# Substitutions in a nanobody against a putative transcriptional regulator

The target is a putative transcriptional regulator from Gammaproteobacteria.

Target sequence: MKPDTENTTSTSVKAIEHRSPCPIARSLDLMGDRWTLLIMRDALFLKGRTFADFCASRERIPTNLLSDRLRKLVGLGLLDKVPYQERPPRFEYIPTERGKALKPMLRAMKVFGEQHLDGHTKT

Starting nanobody, numbered sequentially along the chain: QVQLQESGGGLVQAGGSLRLSCAASGGTFSDYIMAWFRQAPGKAREFAAGINEDGSRTDYEDSVKGRFTISRDNAKNTMYLQMNSLKPEDTAVYYCAAIYSTSRPRFSFSKQYRYWGKGTQVTVSS

Predicted complex (target, then binder):
């Protein structure tokens, strides 16, 4: 008997609705998991470029998730997958100009973590 | 995104000199590794010269060493190719190319470059 009154709703249901037009919410829809922003941290600030570089992260992202997240980031235009060797073919994941737009956000997250979550960071 | 525009091409007699320029916009120029490639009619595009982000490292194709000098002015968002002692075999369309700083730069590897200009013609008459 509950909550289901009539809002099941809805309405313009044919298209899948976004949960919110809020830009913060839309950003979280793309990068709100535990791993995506850490991959971008490594690419933008630590010069992580190859799959192996990202695997060596301190947080140790599982390799299947890393593969999926890198594919997503390329599809979103935040990274480019480019070859750096032809035989055998080897690839790097290079930040795009759109991907570089994440730098201020990551810096702000770092500042918050240092000031409010880390007890005694060496910075 | 990053846009590149070459200029400075033209017709010159063998033994002469030209200076090519590549003006960049739409990004932070000092973050980019840059190169010049050239393509003669009916031939594959080939590497001529490359330069890292601050200009401290350069590389040249053997056939142009000693004659061509690559440089950059990061304050003007421009890369240059000074071409001296030009030969008829230097006749080609010259393209500038750029890629955001990579950990494994291979200046001569054209497939790593993401941004390309439209080219400028250099013709060296005998």
């Amino acid at each position: 008997m509950k909550p289901d009154t009539e809002n099941t709703t809805s309405t313009s249901v044919k298209a899948i609705e976004h949960r919110s037009p809020c830009p913060i919410a839309r950003s979280l829809d793309l990068m709100g998991d535990r791993w995506t922003l850490l991959i971008m941290r490594d690419a933008l600030f630590l010069k992580g470029r190859t799959f192996a570089d990202f695997c060596a992260s301190r947080e140790r992202i599982p390799t299947n998730l890393l593969s999926d997240r890198l594919r997503k980031l390329v599809g979103l235009g935040l990274l480019d997958k480019v070859p750096y060797q032809e035989r055998p073919p080897r690839f790097e994941y290079i930040p795009t100009e759109r991907g570089k737009a994440l730098k201020p956000m990551l810096r702000a997250m770092k500042v918050f973590g240092e000031q409010h979550l880390d007890g005694h960071t060496k910075t | 995104q990053v846009q590149l525009q070459e200029s400075g091409g033209g017709l010159v007699q063998a033994g002469g000199s030209l200076r090519l320029s590549c003006a960049a916009s739409g990004g932070t120029f000092s973050d980019y590794i840059m190169a010049w490639f050239r393509q003669a009619p009916g031939k594959a595009r080939e590497f001529a010269a490359g330069i890292n982000e601050d200009g401290s490292r350069t590389d040249y194709e053997d056939s142009v060493k000693g004659r061509f000098t690559i440089s950059r002015d990061n304050a003007k968002n421009t890369m240059y190719l000074q071409m001296n002692s030009l030969k008829p075999e230097d006749t080609a369309v010259y393209y500038c190319a750029a890629i955001y700083s990579t950990s494994r730069p291979r200046f001569s590897f054209s497939k790593q470059y993401r941004y390309w200009g439209k080219g400028t013609q250099v013709t060296v008459s005998s």

Every structure here is computed, and every effect on binding is a prediction drawn from those structures, not a measurement.

1. We begin with Y32F and F109I together, and predicted affinity falls sharply. In the starting nanobody, Y32 in CDR1 hydrogen-bonds to the target's E97, while F109 in CDR3 lies against the target's P83, Y84, Q85 and E86. The substitutions remove a hydroxyl from one site and a flat ring from the other. The variant cannot be placed reliably, and either loss could be responsible. The starting sequence remains our working design.

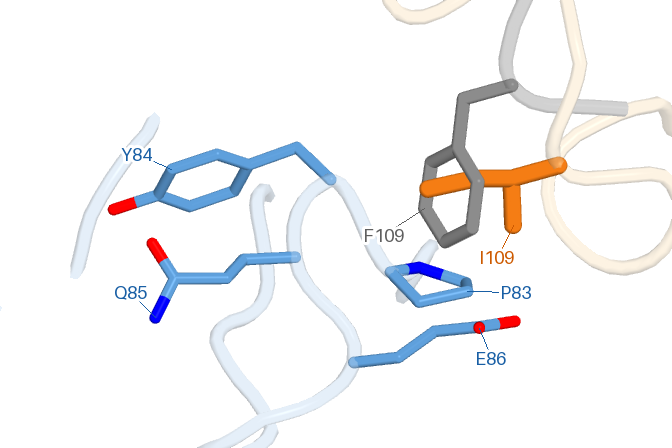
F109I beside target P83, Y84, Q85 and E86, with the old side chain in gray, the new one in orange and the target's residues in blue. Dashes in these pictures mark polar contacts in a single prediction; the text counts only contacts that most of the models share.

2. Pairing Y32F with S103Y is predicted to be very damaging. Both original side chains offer a hydroxyl to a target glutamate, Y32 to E97 and S103, in CDR3, to E92. Phenylalanine has no hydroxyl, and tyrosine holds its own much farther out than serine does. Both bonds may therefore suffer, although the modelled complex is too uncertain to show it.

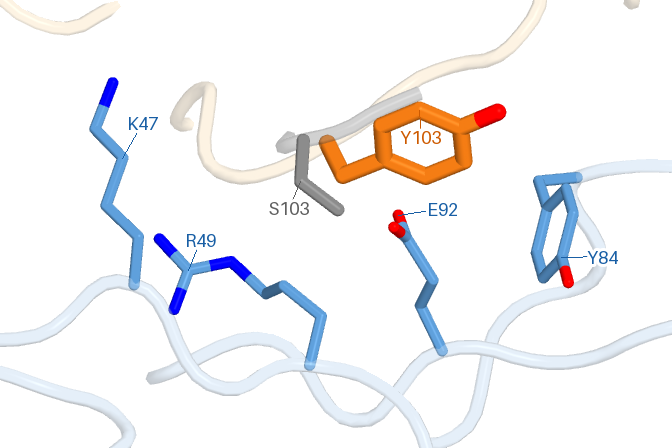
S103Y, laid onto the earlier design's pose, with target K47, R49, Y84 and E92.

3. With K111T alone, predicted binding is reduced. This CDR3 lysine forms a salt bridge with E86, in a loop of the target. Threonine is short and uncharged, so loss of the charge pair is the natural explanation, though we have no dependable structure to check it against.

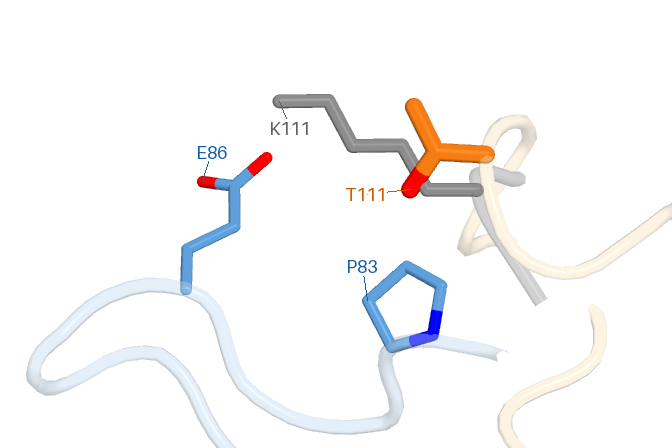
K111T with target P83 and E86.

4. Next come D31S and S103G, which are predicted to destabilize the complex. D31 in CDR1 makes a salt bridge with the target's K100, and serine lacks the charge for it. Glycine at 103 has no side chain to offer the target's E92. The new arrangement is uncertain, and we cannot divide the cost between the substitutions.

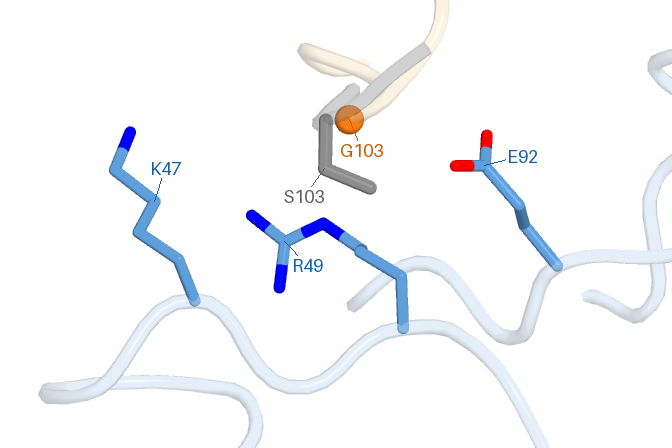
S103G with target K47, R49 and E92.

5. This design combines Y32E with Q112I, and predicted affinity falls. A glutamate at 32 puts a negative charge where tyrosine hydrogen-bonds to the target's E97, so repulsion is plausible. Q112 in CDR3 only grazes the target's V82 and P83, but with no trustworthy model of the variant we cannot rule out a cost there too.

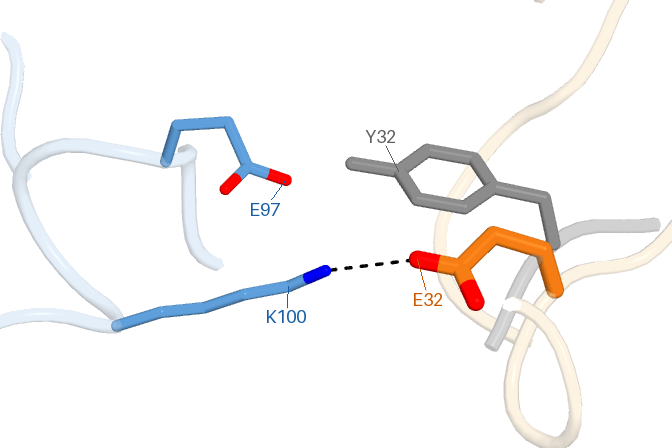
Y32E with target E97 and K100.

6. Now take S101Q, in CDR3: predicted binding is improved. Serine hydrogen-bonds through its backbone to the target's R49, and glutamine does the same. A main-chain bond can survive a change of side chain, which suggests why the substitution fits, but the contacts do not explain the gain. Q101 joins the working design.

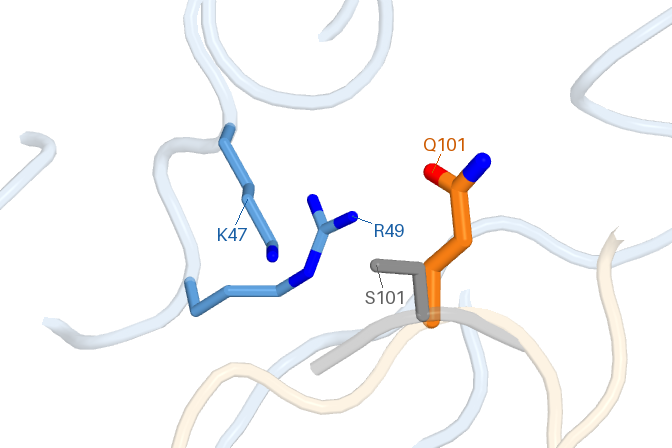
S101Q with target K47 and R49.

7. From there, Q101I with S103F is predicted to destabilize the complex severely. In the working design, Q101 holds the target's R49 through its backbone, and S103 bonds to the target's E92 through both backbone and side chain. Phenylalanine cannot replace that hydroxyl, and branched isoleucine might disturb the neighbouring main chain. Both ideas are inferences, since no convincing binding mode emerges.

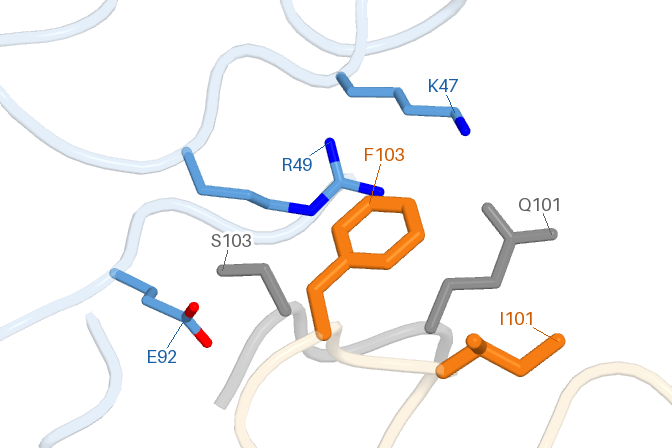
S103F and Q101I with target K47, R49 and E92.

8. When we combine S103A and F109H, predicted affinity falls steeply. Alanine keeps position 103 small but drops the hydroxyl that bonds to the target's E92. Histidine keeps a ring at 109, though a smaller and more polar one, which may suit the target's P83 to E86 stretch less well. The variant's contacts are unresolved, and either substitution could carry the penalty.

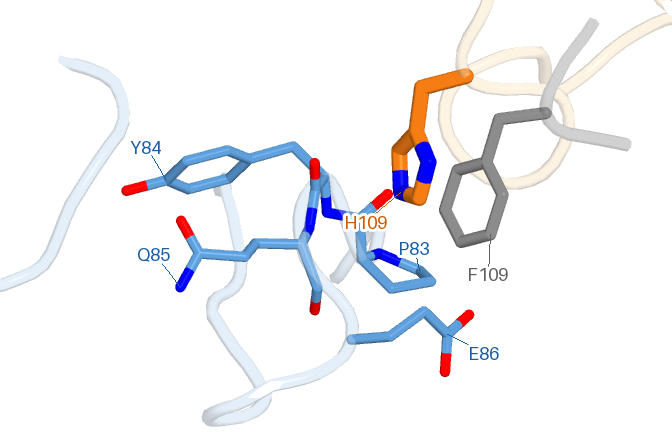
F109H with target P83, Y84, Q85 and E86.

9. S103W on its own is predicted to be highly damaging. Here the result belongs to a single position, where serine's hydroxyl and backbone both engage the target's E92. The tryptophan variant has no well-defined placement. A broad, rigid, mostly nonpolar ring is probably a poor match for this charged part of the target, which agrees with the designs carrying tyrosine or phenylalanine here.

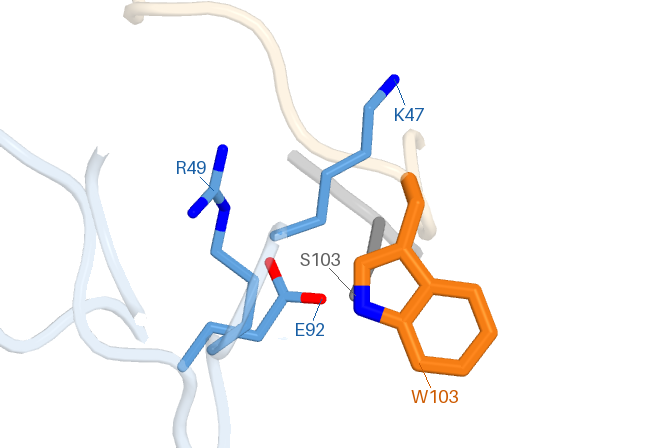
S103W with target K47, R49 and E92.

10. Two CDR3 neighbours change together, R104Y and P105G, and predicted affinity rises. R104 rests against the target's Y84 and E92 and forms a salt bridge with the latter. Tyrosine gives up that bridge but still touches both residues, extends to the target's R49, T50 and D53, and hydrogen-bonds to D53 through its side chain and to E92 through its backbone. P105 has no consistent contact, while G105 lightly brushes Y84 and E92.

    The loop's other contacts shift too. The nanobody's T102 and S103 lose their side-chain bonds to E92, and S103 now leans on R49 and bonds to the backbone of the target's K47. Glycine's flexibility may help the ring settle, but we cannot separate the two contributions. We carry both forward.

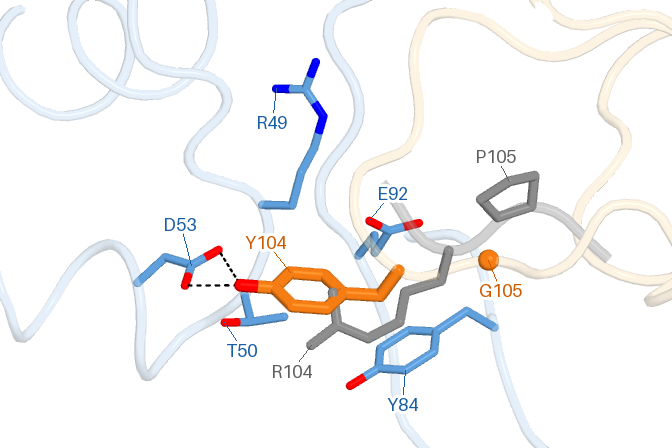
R104Y and P105G with target R49, T50, D53, Y84 and E92.

11. Back in CDR1, Y32W reduces predicted binding. Tyrosine's hydrogen bond to the target's E97 disappears, and tryptophan makes only glancing contact with E97 and K100. The nanobody's Q1 also loses touch with E97. This helical part of the target seems to reward a well-placed hydroxyl more than extra aromatic surface.

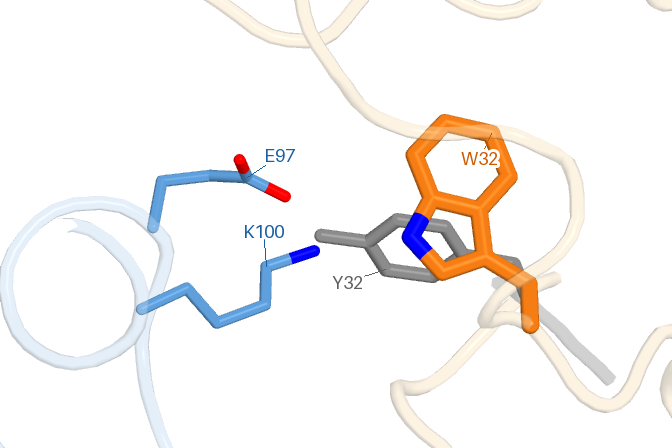
Y32W with target E97 and K100.

12. With Y100S, in CDR3, predicted affinity falls a long way. The tyrosine lies against the target's I94, P95 and K100, whereas serine offers just a hydrogen bond to K100. Farther along the nanobody, S103 loses its bond to the target's K47 backbone, and both S103 and Y104 lose contact with R49. The ring appears both to cover a largely nonpolar patch and to hold the loop in position.

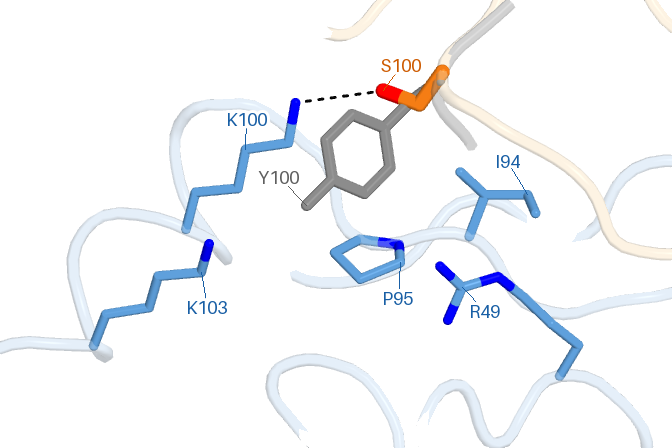
Y100S with target R49, I94, P95, K100 and K103.

13. The single substitution Y104V is predicted to destabilize the complex strongly. Valine keeps only the contact with the target's Y84, giving up R49, T50, D53 and E92. The nanobody's T102 and S103 return to their earlier hydrogen bonds with E92, and S103 releases the target's K47 backbone. Since G105 is still present, glycine alone does not seem to sustain the newer arrangement, which probably needs tyrosine's reach and hydroxyl.

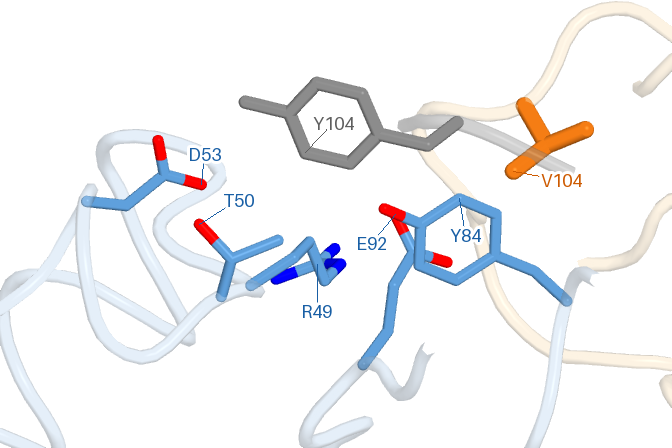
Y104V with target R49, T50, D53, Y84 and E92.

14. We turn to T28Y, in CDR1, and predicted binding is greatly reduced. Threonine only skims the target's E97 and K100, so its contacts do not account for so large an effect. Tyrosine might crowd the target helix or reshape CDR1, but the variant is modelled too uncertainly to tell.

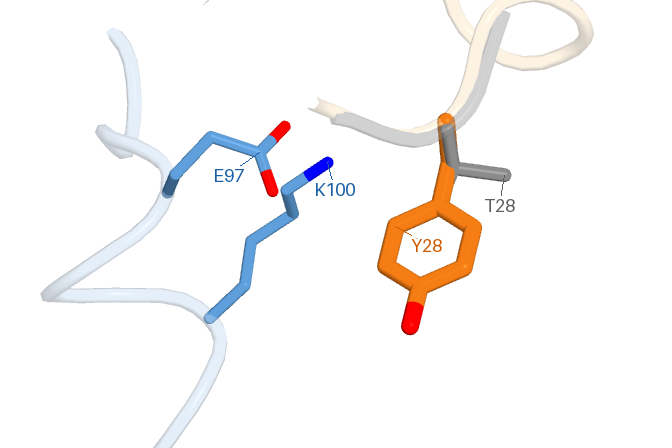
T28Y, laid onto the earlier design's pose, with target E97 and K100.

15. Y104D together with Q112A is predicted to be severely damaging. Aspartate removes the ring that reaches the target's R49, T50 and Y84, and would bring a negative charge close to its acidic D53 and E92. Alanine replaces a glutamine in faint contact with the target's V82 and P83. Design 13 makes position 104 the likelier cause, but this pair gives no reliable structure and does not isolate it.

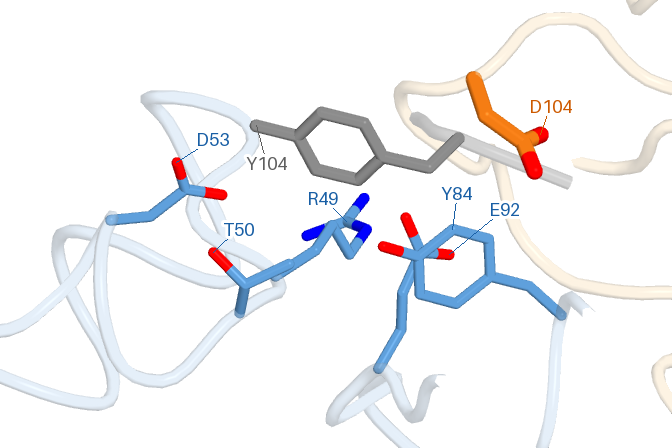
Y104D with target R49, T50, D53, Y84 and E92.

16. Combine Y104V with F109T, and predicted affinity falls heavily. Short, branched side chains replace both the tyrosine that bonds to the target's D53 and the phenylalanine that covers its P83 to E86 stretch. The complex is no longer well defined. Y104V is already very costly alone, so we learn little about threonine at 109.

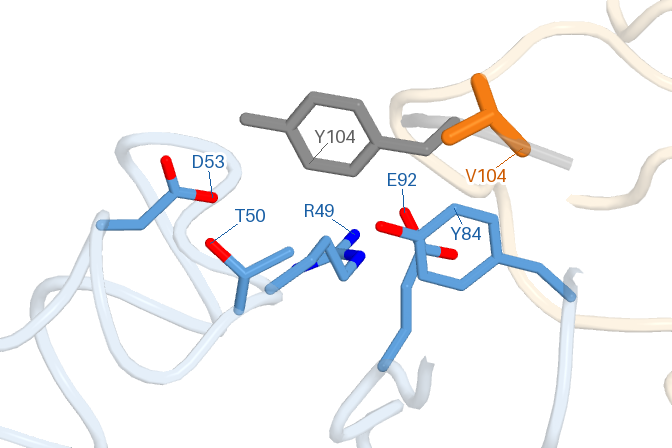
Y104V with target R49, T50, D53, Y84 and E92.

17. At position 103, S103R is predicted to be advantageous. Arginine keeps what serine has: the bond to the target's K47 backbone, the contact with R49 and its own backbone bond to E92. It also adds a salt bridge with the target's D53, the likely source of the gain. So a large side chain can fit here, perhaps because this one is flexible and ends in a complementary charge. Bear in mind that the aromatic substitutions at 103 were made before Y104 and G105 changed this residue's contacts. R103 enters the working design.

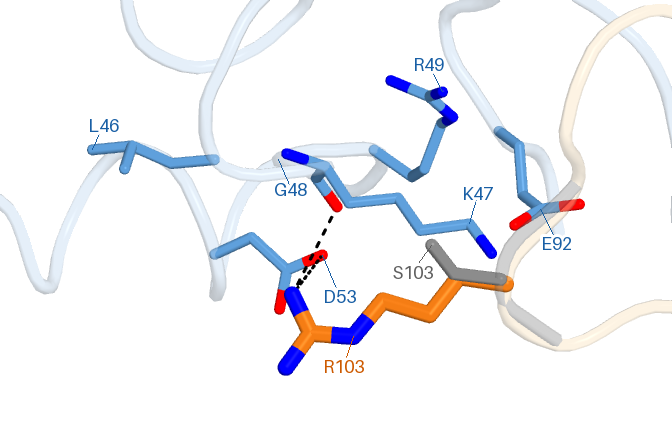
S103R with target L46, K47, G48, R49, D53 and E92.

18. T102S and Q112R, both in CDR3, are together predicted to stabilize the complex. T102 sits loosely near the target's K47, R49, E92 and I94, whereas serine makes a hydrogen bond to E92, perhaps because its hydroxyl turns more freely without the methyl group. R112, like the glutamine before it, only brushes the target's V82 and P83. In CDR1, Y32 gains a hydrogen bond to the target's K100 as D31 loses its salt bridge there. Neither substitution can take sole credit, and we keep both.

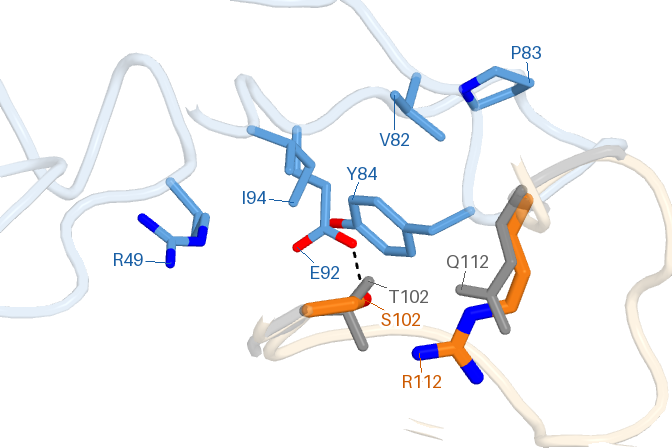
T102S and Q112R with target R49, V82, P83, Y84, E92 and I94.

Design 18 is the best overall. It carries S101Q, T102S, S103R, R104Y, P105G and Q112R, all in CDR3. Its predicted binding is greatly improved over the start, and its interface is modelled with confidence.

Final sequence: QVQLQESGGGLVQAGGSLRLSCAASGGTFSDYIMAWFRQAPGKAREFAAGINEDGSRTDYEDSVKGRFTISRDNAKNTMYLQMNSLKPEDTAVYYCAAIYQSRYGRFSFSKRYRYWGKGTQVTVSS

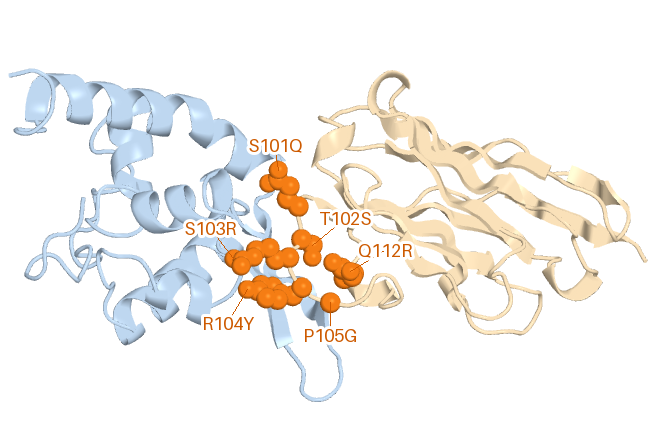
The whole final complex, with the target in pale blue, the nanobody in pale orange and the side chains that differ from the start as orange spheres.

So what does this target want from a binder? The predictions favor a CDR3 that combines aromatic contact with well-placed polar groups. Tyrosine at 100 covers the target's I94, P95 and K100, with the nanobody's I99 also against I94. Tyrosine at 104, introduced alongside glycine at 105, spans the target's R49, T50, Y84 and E92 and bonds to D53. Between these rings, the predictions favor glutamine at 101, whose backbone holds R49, a small hydroxyl side chain at 102 for E92, and a long, positive one at 103 for D53.

Around that core, they favor keeping phenylalanine at 109 against the target's P83 to E86, lysine at 111 for its E86, and tyrosine at 32 for its E97 and K100. The final model also shows salt bridges from the nanobody's E53 to the target's K47 and from its R114 to the target's D80, though no substitution tests them.

The clearest things to avoid, on these predictions, are small side chains in place of the tyrosines at 100 and 104, tryptophan at 32 or 103, tyrosine at 28 and loss of the charge at 111. Replacing F109, or putting an acidic residue at 32 or 104 beside the target's own acidic groups, also looks unfavorable, although that evidence comes only from paired substitutions.